# Reshaping a nanobody's interface with a DUF7684 protein

The surface this nanobody covers is a strand near the target's C-terminus, the face of a neighboring helix and the tip of the N-terminus. The target is a DUF7684 domain-containing protein from Pseudomonadota, and the sequence may be one domain of it.

Target sequence: MKKIVLLSNKKYSAESEDFLLSLINQGCELICFVGLDCESWEEAMDELAIGDGSNPKYITTTSHPAESLDEVINMAKHMKTGGSNNINVIEV

Starting nanobody: QVQLQESGGGLVMTGGSLRLSCAVSGRTSSIKTVAWFRQAPGKEREFVSGMTWDGSSTYSADSVKDRFTISRDKTKNTVYLQMNSLKPEDTAVYYCAATEVSFRNDPGNEDLYLYWGQGTQVTVSS

The predicted pose of the binder on its target:
């Protein structure tokens, strides 16, 4: 699992921390946030990927407060990653 | 925290039927999707069948879609997998899994499931 487009329907909160951590630990390379509060979701993902700074994970994160889900999916198709080009499109 | 507990596995003859149960407890309000996965000896774990927690959608792998049915009892927070016309190749450990997301594509990516049960063995003998 290398590319994720995440459509948010709720504000980010700490209850989603474990899910984002699981994506990091499973080898996510790109995650694009779109929808409600997507900039906060992106910031949280960035902070979790850094952790305490001793073993940061490299993940490209983006947020798209003014773009449609389809526009973000199309953009994600053209971004290069080291692995599979399959995109998982999920909703929270 | 969400806990999953599978039950109902066992030995069954080819052509037989079995129903697996998954008791779901804890913070179930966060769950959006539940699914069954299976792992045969020496093979990677694979998606079997899944459904949205509210029951609006179901998904099944092509190899089982005419034989296995996923369902949920909303009053008991229990997920079922009805397995009919069982074959020796269905022999595996079956896992119940849950996640806090719904899927616009590919509900079979196990990396997106946060909560897992310990598994229940199903053995189909000829």
């Amino acid at each position: 699992m290398k590319k994720i487009v995440l459509l948010s329907n709720k504000k980010y909160s700490a209850e989603s921390e474990d899910f984002l951590l699981s994506l990091i630990n499973q080898g996510c390379e790109l995650i694009c946030f779109v929808g409600l509060d997507c900039e906060s979701w992106e910031e949280a993902m960035d902070e979790l990927a850094i952790g305490d700074g001793s073993n940061p994970k490299y993940i490209t994160t983006t947020s798209h407060p003014a773009e449609s889900l389809d526009e973000v999916i199309n953009m994600a198709k053209h971004m290069k990653t080291g692995g599979s080009n399959n995109i998982n499109v999920i909703e929270v | 925290q969400v806990q999953l507990q599978e039950s109902g596995g066992g030995l069954v003859m080819t052509g037989g039927s079995l129903r697996l149960s998954c008791a779901v407890s804890g913070r179930t309000s966060s769950i959006k999707t539940v699914a069954w996965f299976r792992q045969a000896p020496g093979k990677e774990r694979e998606f079997v069948s899944g459904m949205t927690w509210d029951g609006s959608s179901t998904y099944s792998a092509d190899s089982v879609k005419d034989r296995f049915t996923i369902s949920r009892d909303k009053t008991k927070n229990t997920v079922y997998l009805q397995m009919n016309s069982l074959k020796p190749e269905d022999t595996a450990v079956y896992y119940c899994a849950a996640t806090e997301v719904s899927f616009r594509n590919d509900p079979g990516n196990e990396d997106l499931y946060l909560y897992w049960g310990q598994g229940t063995q199903v053995t189909v003998s000829s």

All structures, and the effect of every mutation, come from a prediction model and are not measured. Residues are numbered sequentially along each chain, not by an antibody scheme.

The nanobody engages the target through its CDR3 loop. Its Ser102 and Arg104 form backbone hydrogen bonds with target Glu91 and Val89, much as neighboring strands do in a sheet. Binder Val101 bridges target Phe19 on the helix and Ile90 and Val92 on the strand. Each step makes one mutation in the working design, the best nanobody so far, and is judged against it.

## The far end of CDR3

The modeled complex suggests that Leu112→Tyr greatly loosens binding. Leucine rests against target Asn88 and Ile90, whereas the tyrosine variant cannot be placed reliably on the target. A larger ring with a polar hydroxyl may be a poor match for this spot, and leucine stays.

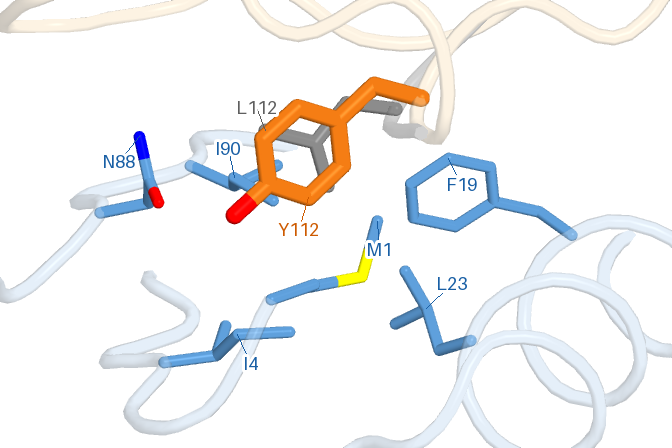
Leu112→Tyr, with the old side chain in gray, the new one in orange and target residues, including Asn88 and Ile90, in blue. Each close-up shows one of several predicted models, with close polar atoms joined by dashes; only those that persist from model to model count as bonds in the text.

For Leu114→Lys, the predicted consequence is much worse binding. Leucine lies against target Asp18 on the helix, where a lysine might seem able to form a salt bridge, but no dependable complex emerges. A nearby opposite charge is evidently not enough to justify replacing a hydrophobic side chain. Leu114 is retained.

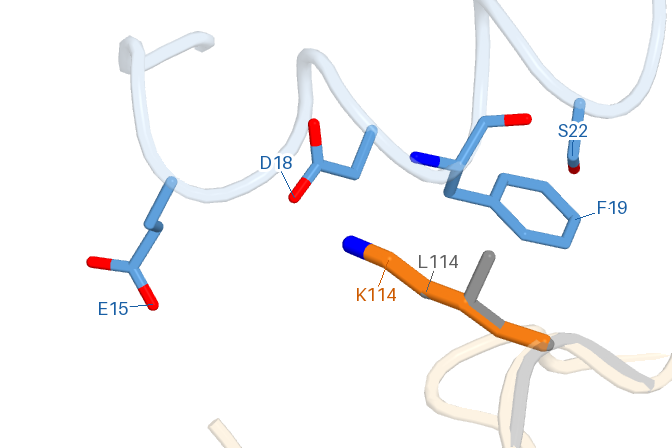
Leu114→Lys, laid onto the earlier design's pose, with target Glu15, Asp18, Phe19 and Ser22.

The Asp111→Arg variant shows better predicted binding. Like aspartate, arginine packs against target Met1 and Gln26, but it adds hydrogen bonds with Gln26, one from its own backbone and one to the target's. Elsewhere, binder Asp106 gains a hydrogen bond to target Asn88, while binder Leu112 loses contact with target Ile90. The added polar bonds plausibly outweigh that loss, and Arg111 enters the working design.

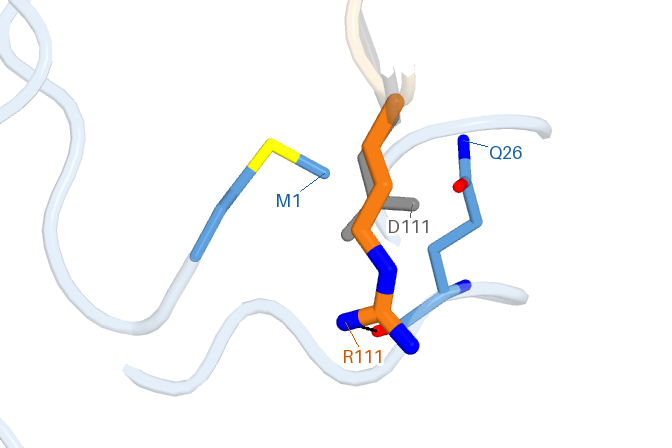
Asp111→Arg beside target Met1 and Gln26.

## Along the target's strand

Introduced into the working design, Ser102→Leu leaves the predicted affinity about the same. The backbone hydrogen bond with target Glu91 survives, which makes sense for a bond that uses no side-chain atoms. Leucine also packs against Glu91, but without evident benefit, so this step keeps serine.

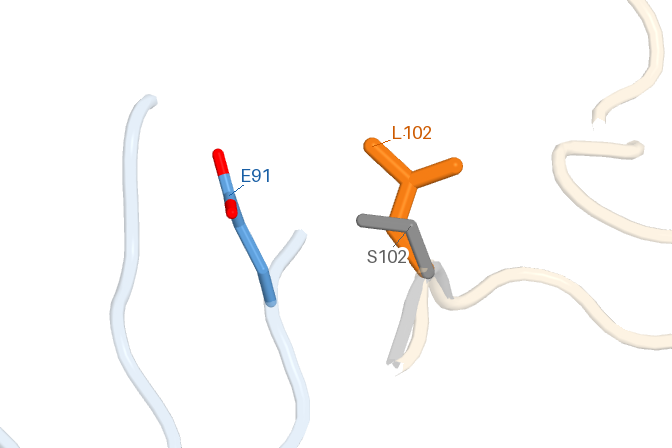
Ser102→Leu next to target Glu91.

Should Arg104→Asn be made, recognition of the target is expected to deteriorate sharply. Arginine pairs its backbone with target Val89, packs against that residue and forms a salt bridge with target Glu91. Asparagine yields no trustworthy pose, probably because a short, neutral side chain offers neither the reach nor the charge. Arginine remains.

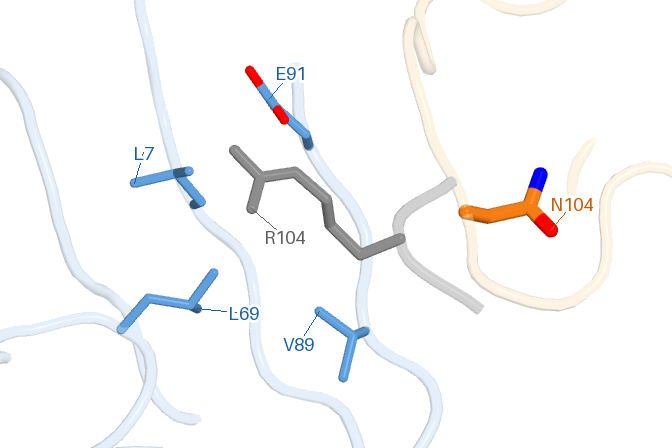
Arg104→Asn among target Leu7, Leu69, Val89 and Glu91.

Under Phe103→Val, modeled binding is far worse. The phenyl ring lies on target Ile90, and with valine the complex becomes uncertain. Both residues are hydrophobic, so the ring's size and flat shape seem to matter as well. The mutation is dropped.

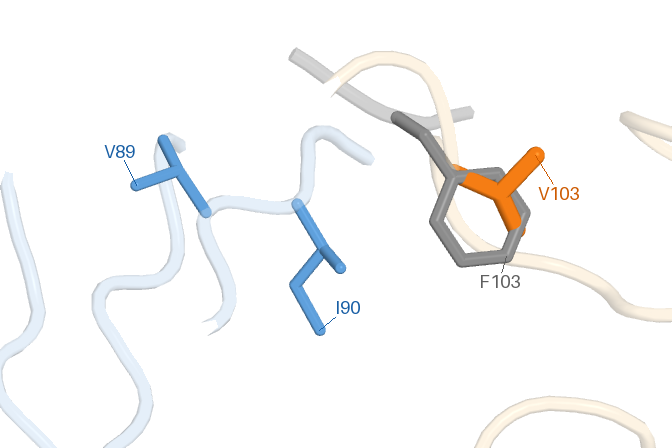
Phe103→Val, overlaid on the earlier design's pose, with target Val89 and Ile90.

The model suggests that Asn105→Phe severely weakens binding. Asparagine hydrogen-bonds to the backbone of target Ile87 and Val89 and also packs against Val89. Its amide suits exposed peptide groups, which a phenyl ring cannot satisfy. That may be why the variant finds no convincing position, and asparagine is kept.

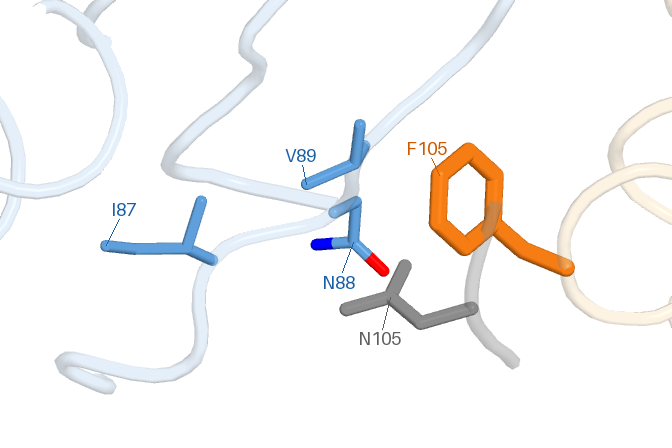
Asn105→Phe alongside target Ile87, Asn88 and Val89.

## The helix face and the ends of the strand

With Thr99→Val, the computed result is a large improvement in binding. Threonine only grazes target Phe19, while valine packs against it. The two side chains have nearly the same shape, but valine carries a methyl in place of the hydroxyl, probably a better partner for an aromatic ring. Val99 joins Arg111 in the working design.

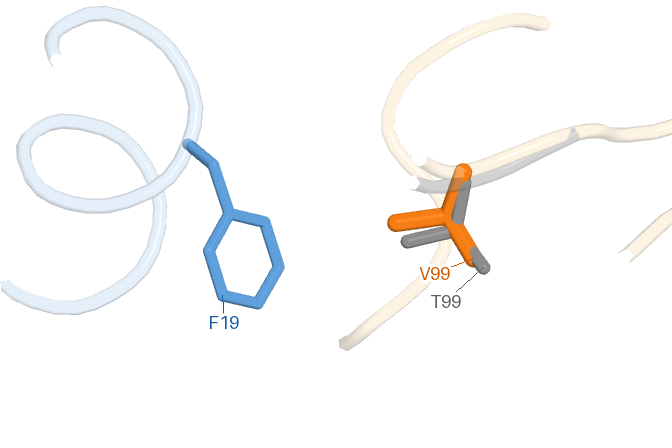
Thr99→Val beside target Phe19.

The Asn105→Gln variant shows much poorer predicted binding. Glutamine keeps the hydrogen bond to the backbone of target Val89, but loses the packing there and the bond to target Ile87. Binder Asp106 also loses its bond to target Asn88. One extra methylene apparently puts the amide out of register with this network, so the change is discarded.

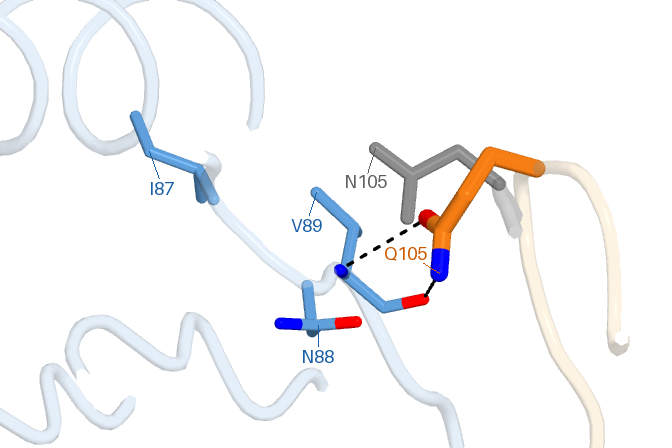
Asn105→Gln with target Ile87, Asn88 and Val89.

Placed in CDR1, Lys32→Thr gives a badly compromised predicted affinity. Lysine only brushes target Glu91 and Val92, yet the variant has no reliable pose. The contacts do not explain so large an effect, although the positive charge may complement Glu91 and the end of the target chain. Lysine stays.

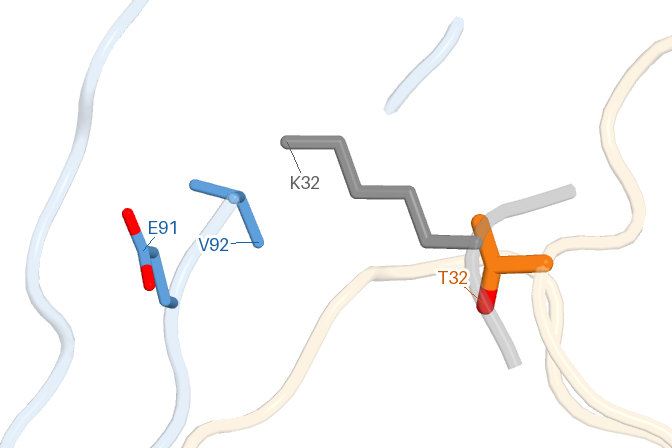
Lys32→Thr near target Glu91 and Val92.

If Asp106→Val is made, recognition is predicted to fall steeply. Aspartate hydrogen-bonds to target Asn88, a contact that appears along with Arg111. Valine's side chain cannot form hydrogen bonds, which may be why the model no longer settles on a complex. The working design keeps aspartate.

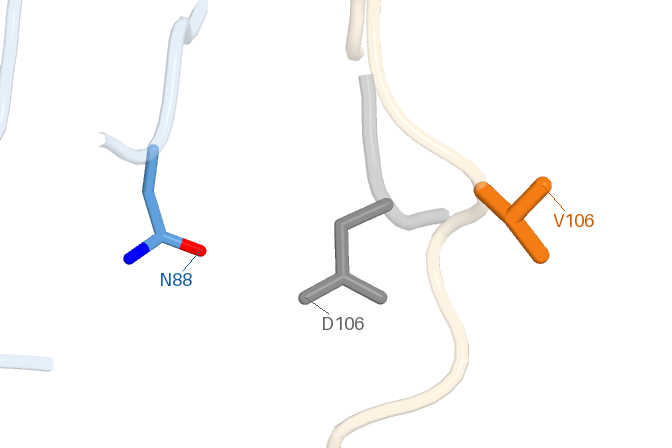
Asp106→Val next to target Asn88.

Under Leu114→Ile, computed binding is worse. Isoleucine keeps the packing against target Asp18 and adds contact with target Phe19, so the contacts alone do not account for the decline. Branching closer to the backbone may fit the loop less comfortably. An added contact need not be a gain, and leucine remains.

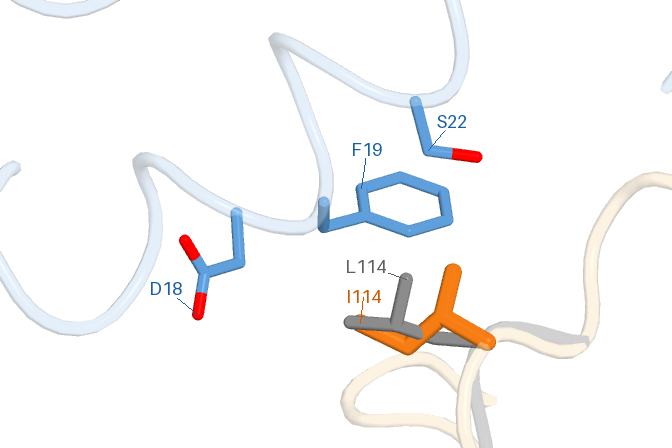
Leu114→Ile with target Asp18, Phe19 and Ser22.

## The strand and its flanks

The modeling indicates that Arg104→Gly greatly loosens binding. Glycine could in principle keep the backbone pairing with target Val89, but it has no side chain to pack there or to reach target Glu91, and it makes the loop more flexible. As with asparagine, no credible pose results, which points to a need for the arginine side chain itself. Arg104 stays.

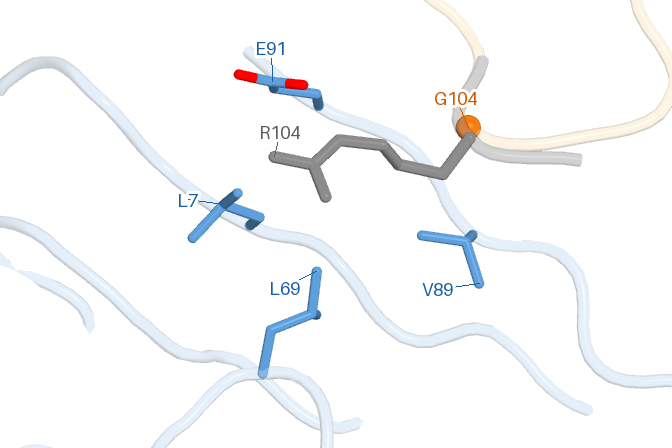
Arg104→Gly among target Leu7, Leu69, Val89 and Glu91.

The next step repeats Asn105→Phe, now with Val99 present, and predicted binding again worsens drastically. The amide that bonds to the backbone of target Ile87 and Val89 is gone, and the nanobody's placement is uncertain. Better packing at the helix does not appear to compensate, so the mutation is set aside.

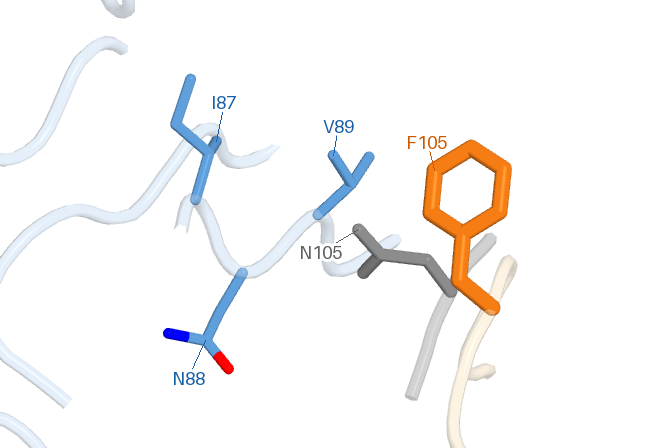
Asn105→Phe shown against target Ile87, Asn88 and Val89.

The Leu112→Lys variant shows far poorer modeled binding. In the current working design, leucine sits against target Met1 and Asn88, while lysine gives no well-defined complex. Together with the tyrosine result, this suggests a site suited to a medium-sized, nonpolar side chain. Leucine is kept.

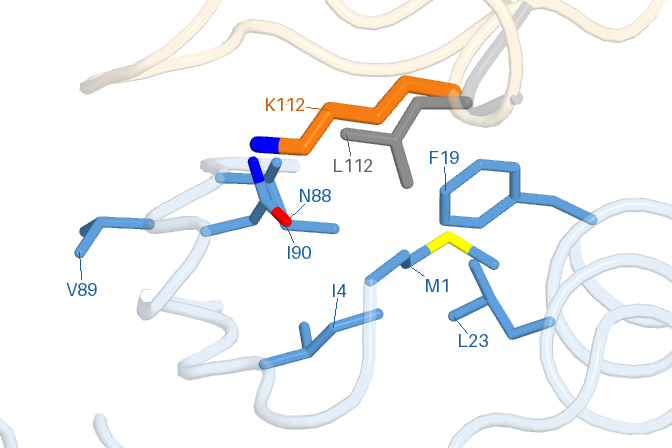
Leu112→Lys, laid onto the earlier design's pose, with target residues including Met1, Asn88 and Ile90.

Introduced into CDR3, Val101→Tyr sharply reduces the expected affinity. Valine touches target Phe19, Ile90 and Val92 at once, a hydrophobic cluster where helix meets strand. Tyrosine is probably too bulky for that junction, though its model is too uncertain to show a specific clash. Valine remains.

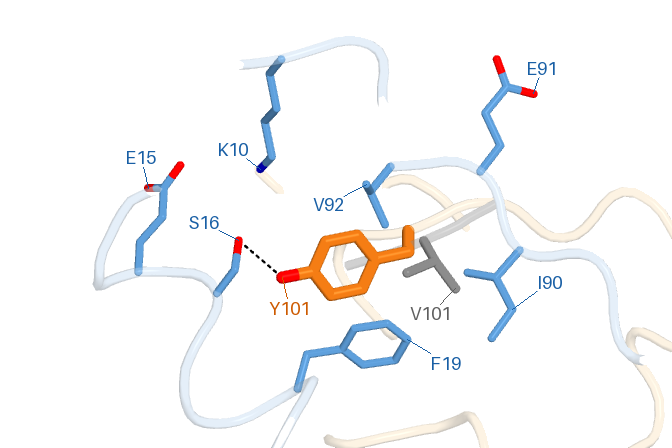
Val101→Tyr amid target residues including Phe19, Ile90 and Val92.

Should Lys32→Asp be made, recognition is expected to deteriorate severely. Lysine's marginal contact with target Glu91 and Val92 again explains little, and the variant cannot be positioned with confidence. Aspartate might repel Glu91, but neutral threonine also fares badly, so losing lysine's charge or length is the likelier common cause. Lys32 is retained.

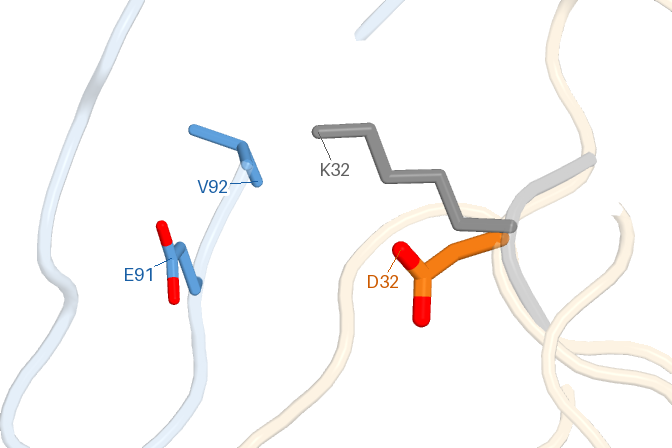
Lys32→Asp, overlaid on the earlier design's pose, near target Glu91 and Val92.

Under Ser102→Leu, this time alongside Val99, predicted binding is better. Serine and leucine make the same backbone hydrogen bond with target Glu91, and no new contact explains the gain. Only Val99 distinguishes this step from the earlier, neutral one, so the value of leucine may depend on how the nearby loop sits. Leu102 enters the working design.

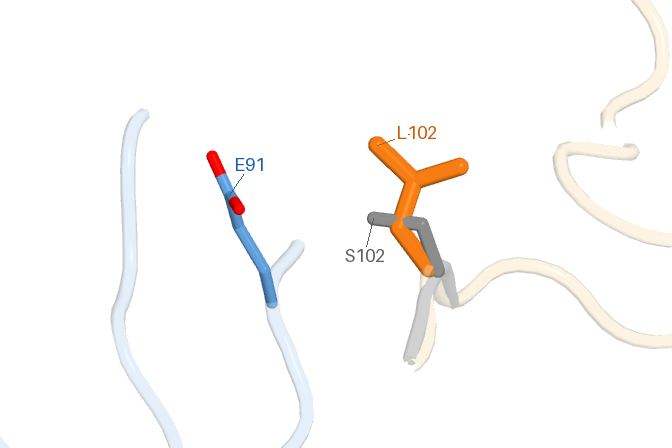
Ser102→Leu beside target Glu91.

## The whole interface

The best design overall is Thr99→Val/Ser102→Leu/Asp111→Arg. It is predicted to bind far better than the starting nanobody, and its interface is modeled with confidence.

Final nanobody: QVQLQESGGGLVMTGGSLRLSCAVSGRTSSIKTVAWFRQAPGKEREFVSGMTWDGSSTYSADSVKDRFTISRDKTKNTVYLQMNSLKPEDTAVYYCAAVEVLFRNDPGNERLYLYWGQGTQVTVSS

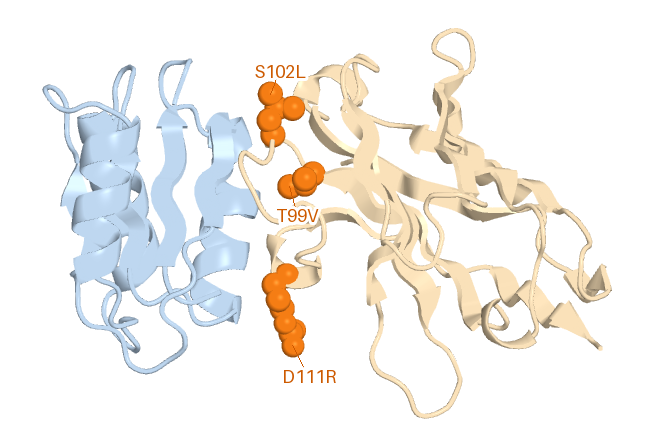
The whole final complex, with the target in pale blue, the nanobody in pale orange and the side chains that differ from the start as orange spheres.

Along the target's strand, the predictions favor a loop that pairs backbone to backbone through binder positions 102 and 104, supported by well-matched polar side chains. Binder Arg104 supplies a long, positive partner for target Glu91, Asn105 a short amide for the backbone of target Ile87 and Val89, and Asp106 a hydrogen bond to target Asn88. Position 102 accepts serine or leucine, with leucine preferred once Val99 is present.

Around target Phe19, Ile90 and Val92, they favor hydrophobic side chains of particular sizes: valines at binder positions 99 and 101, phenylalanine at 103 and leucine at 114. In the final complex, binder Val99, Glu100, Val101 and Leu114 all gather on target Phe19. Toward target Met1, the preferred binder residues are Leu112 and Arg111, the latter also bonding to target Gln26. In CDR1, Lys32 is favored despite its slight contact.

The predictions argue against tyrosine at binder positions 101 and 112, lysine in place of Leu112 or Leu114, shrinking Phe103 or Arg104, nonpolar replacements for Asn105 or Asp106, and removing the positive charge at 32. Even conservative swaps such as Asn105→Gln and Leu114→Ile cost predicted affinity, so side-chain length and branching deserve as much care here as chemical class.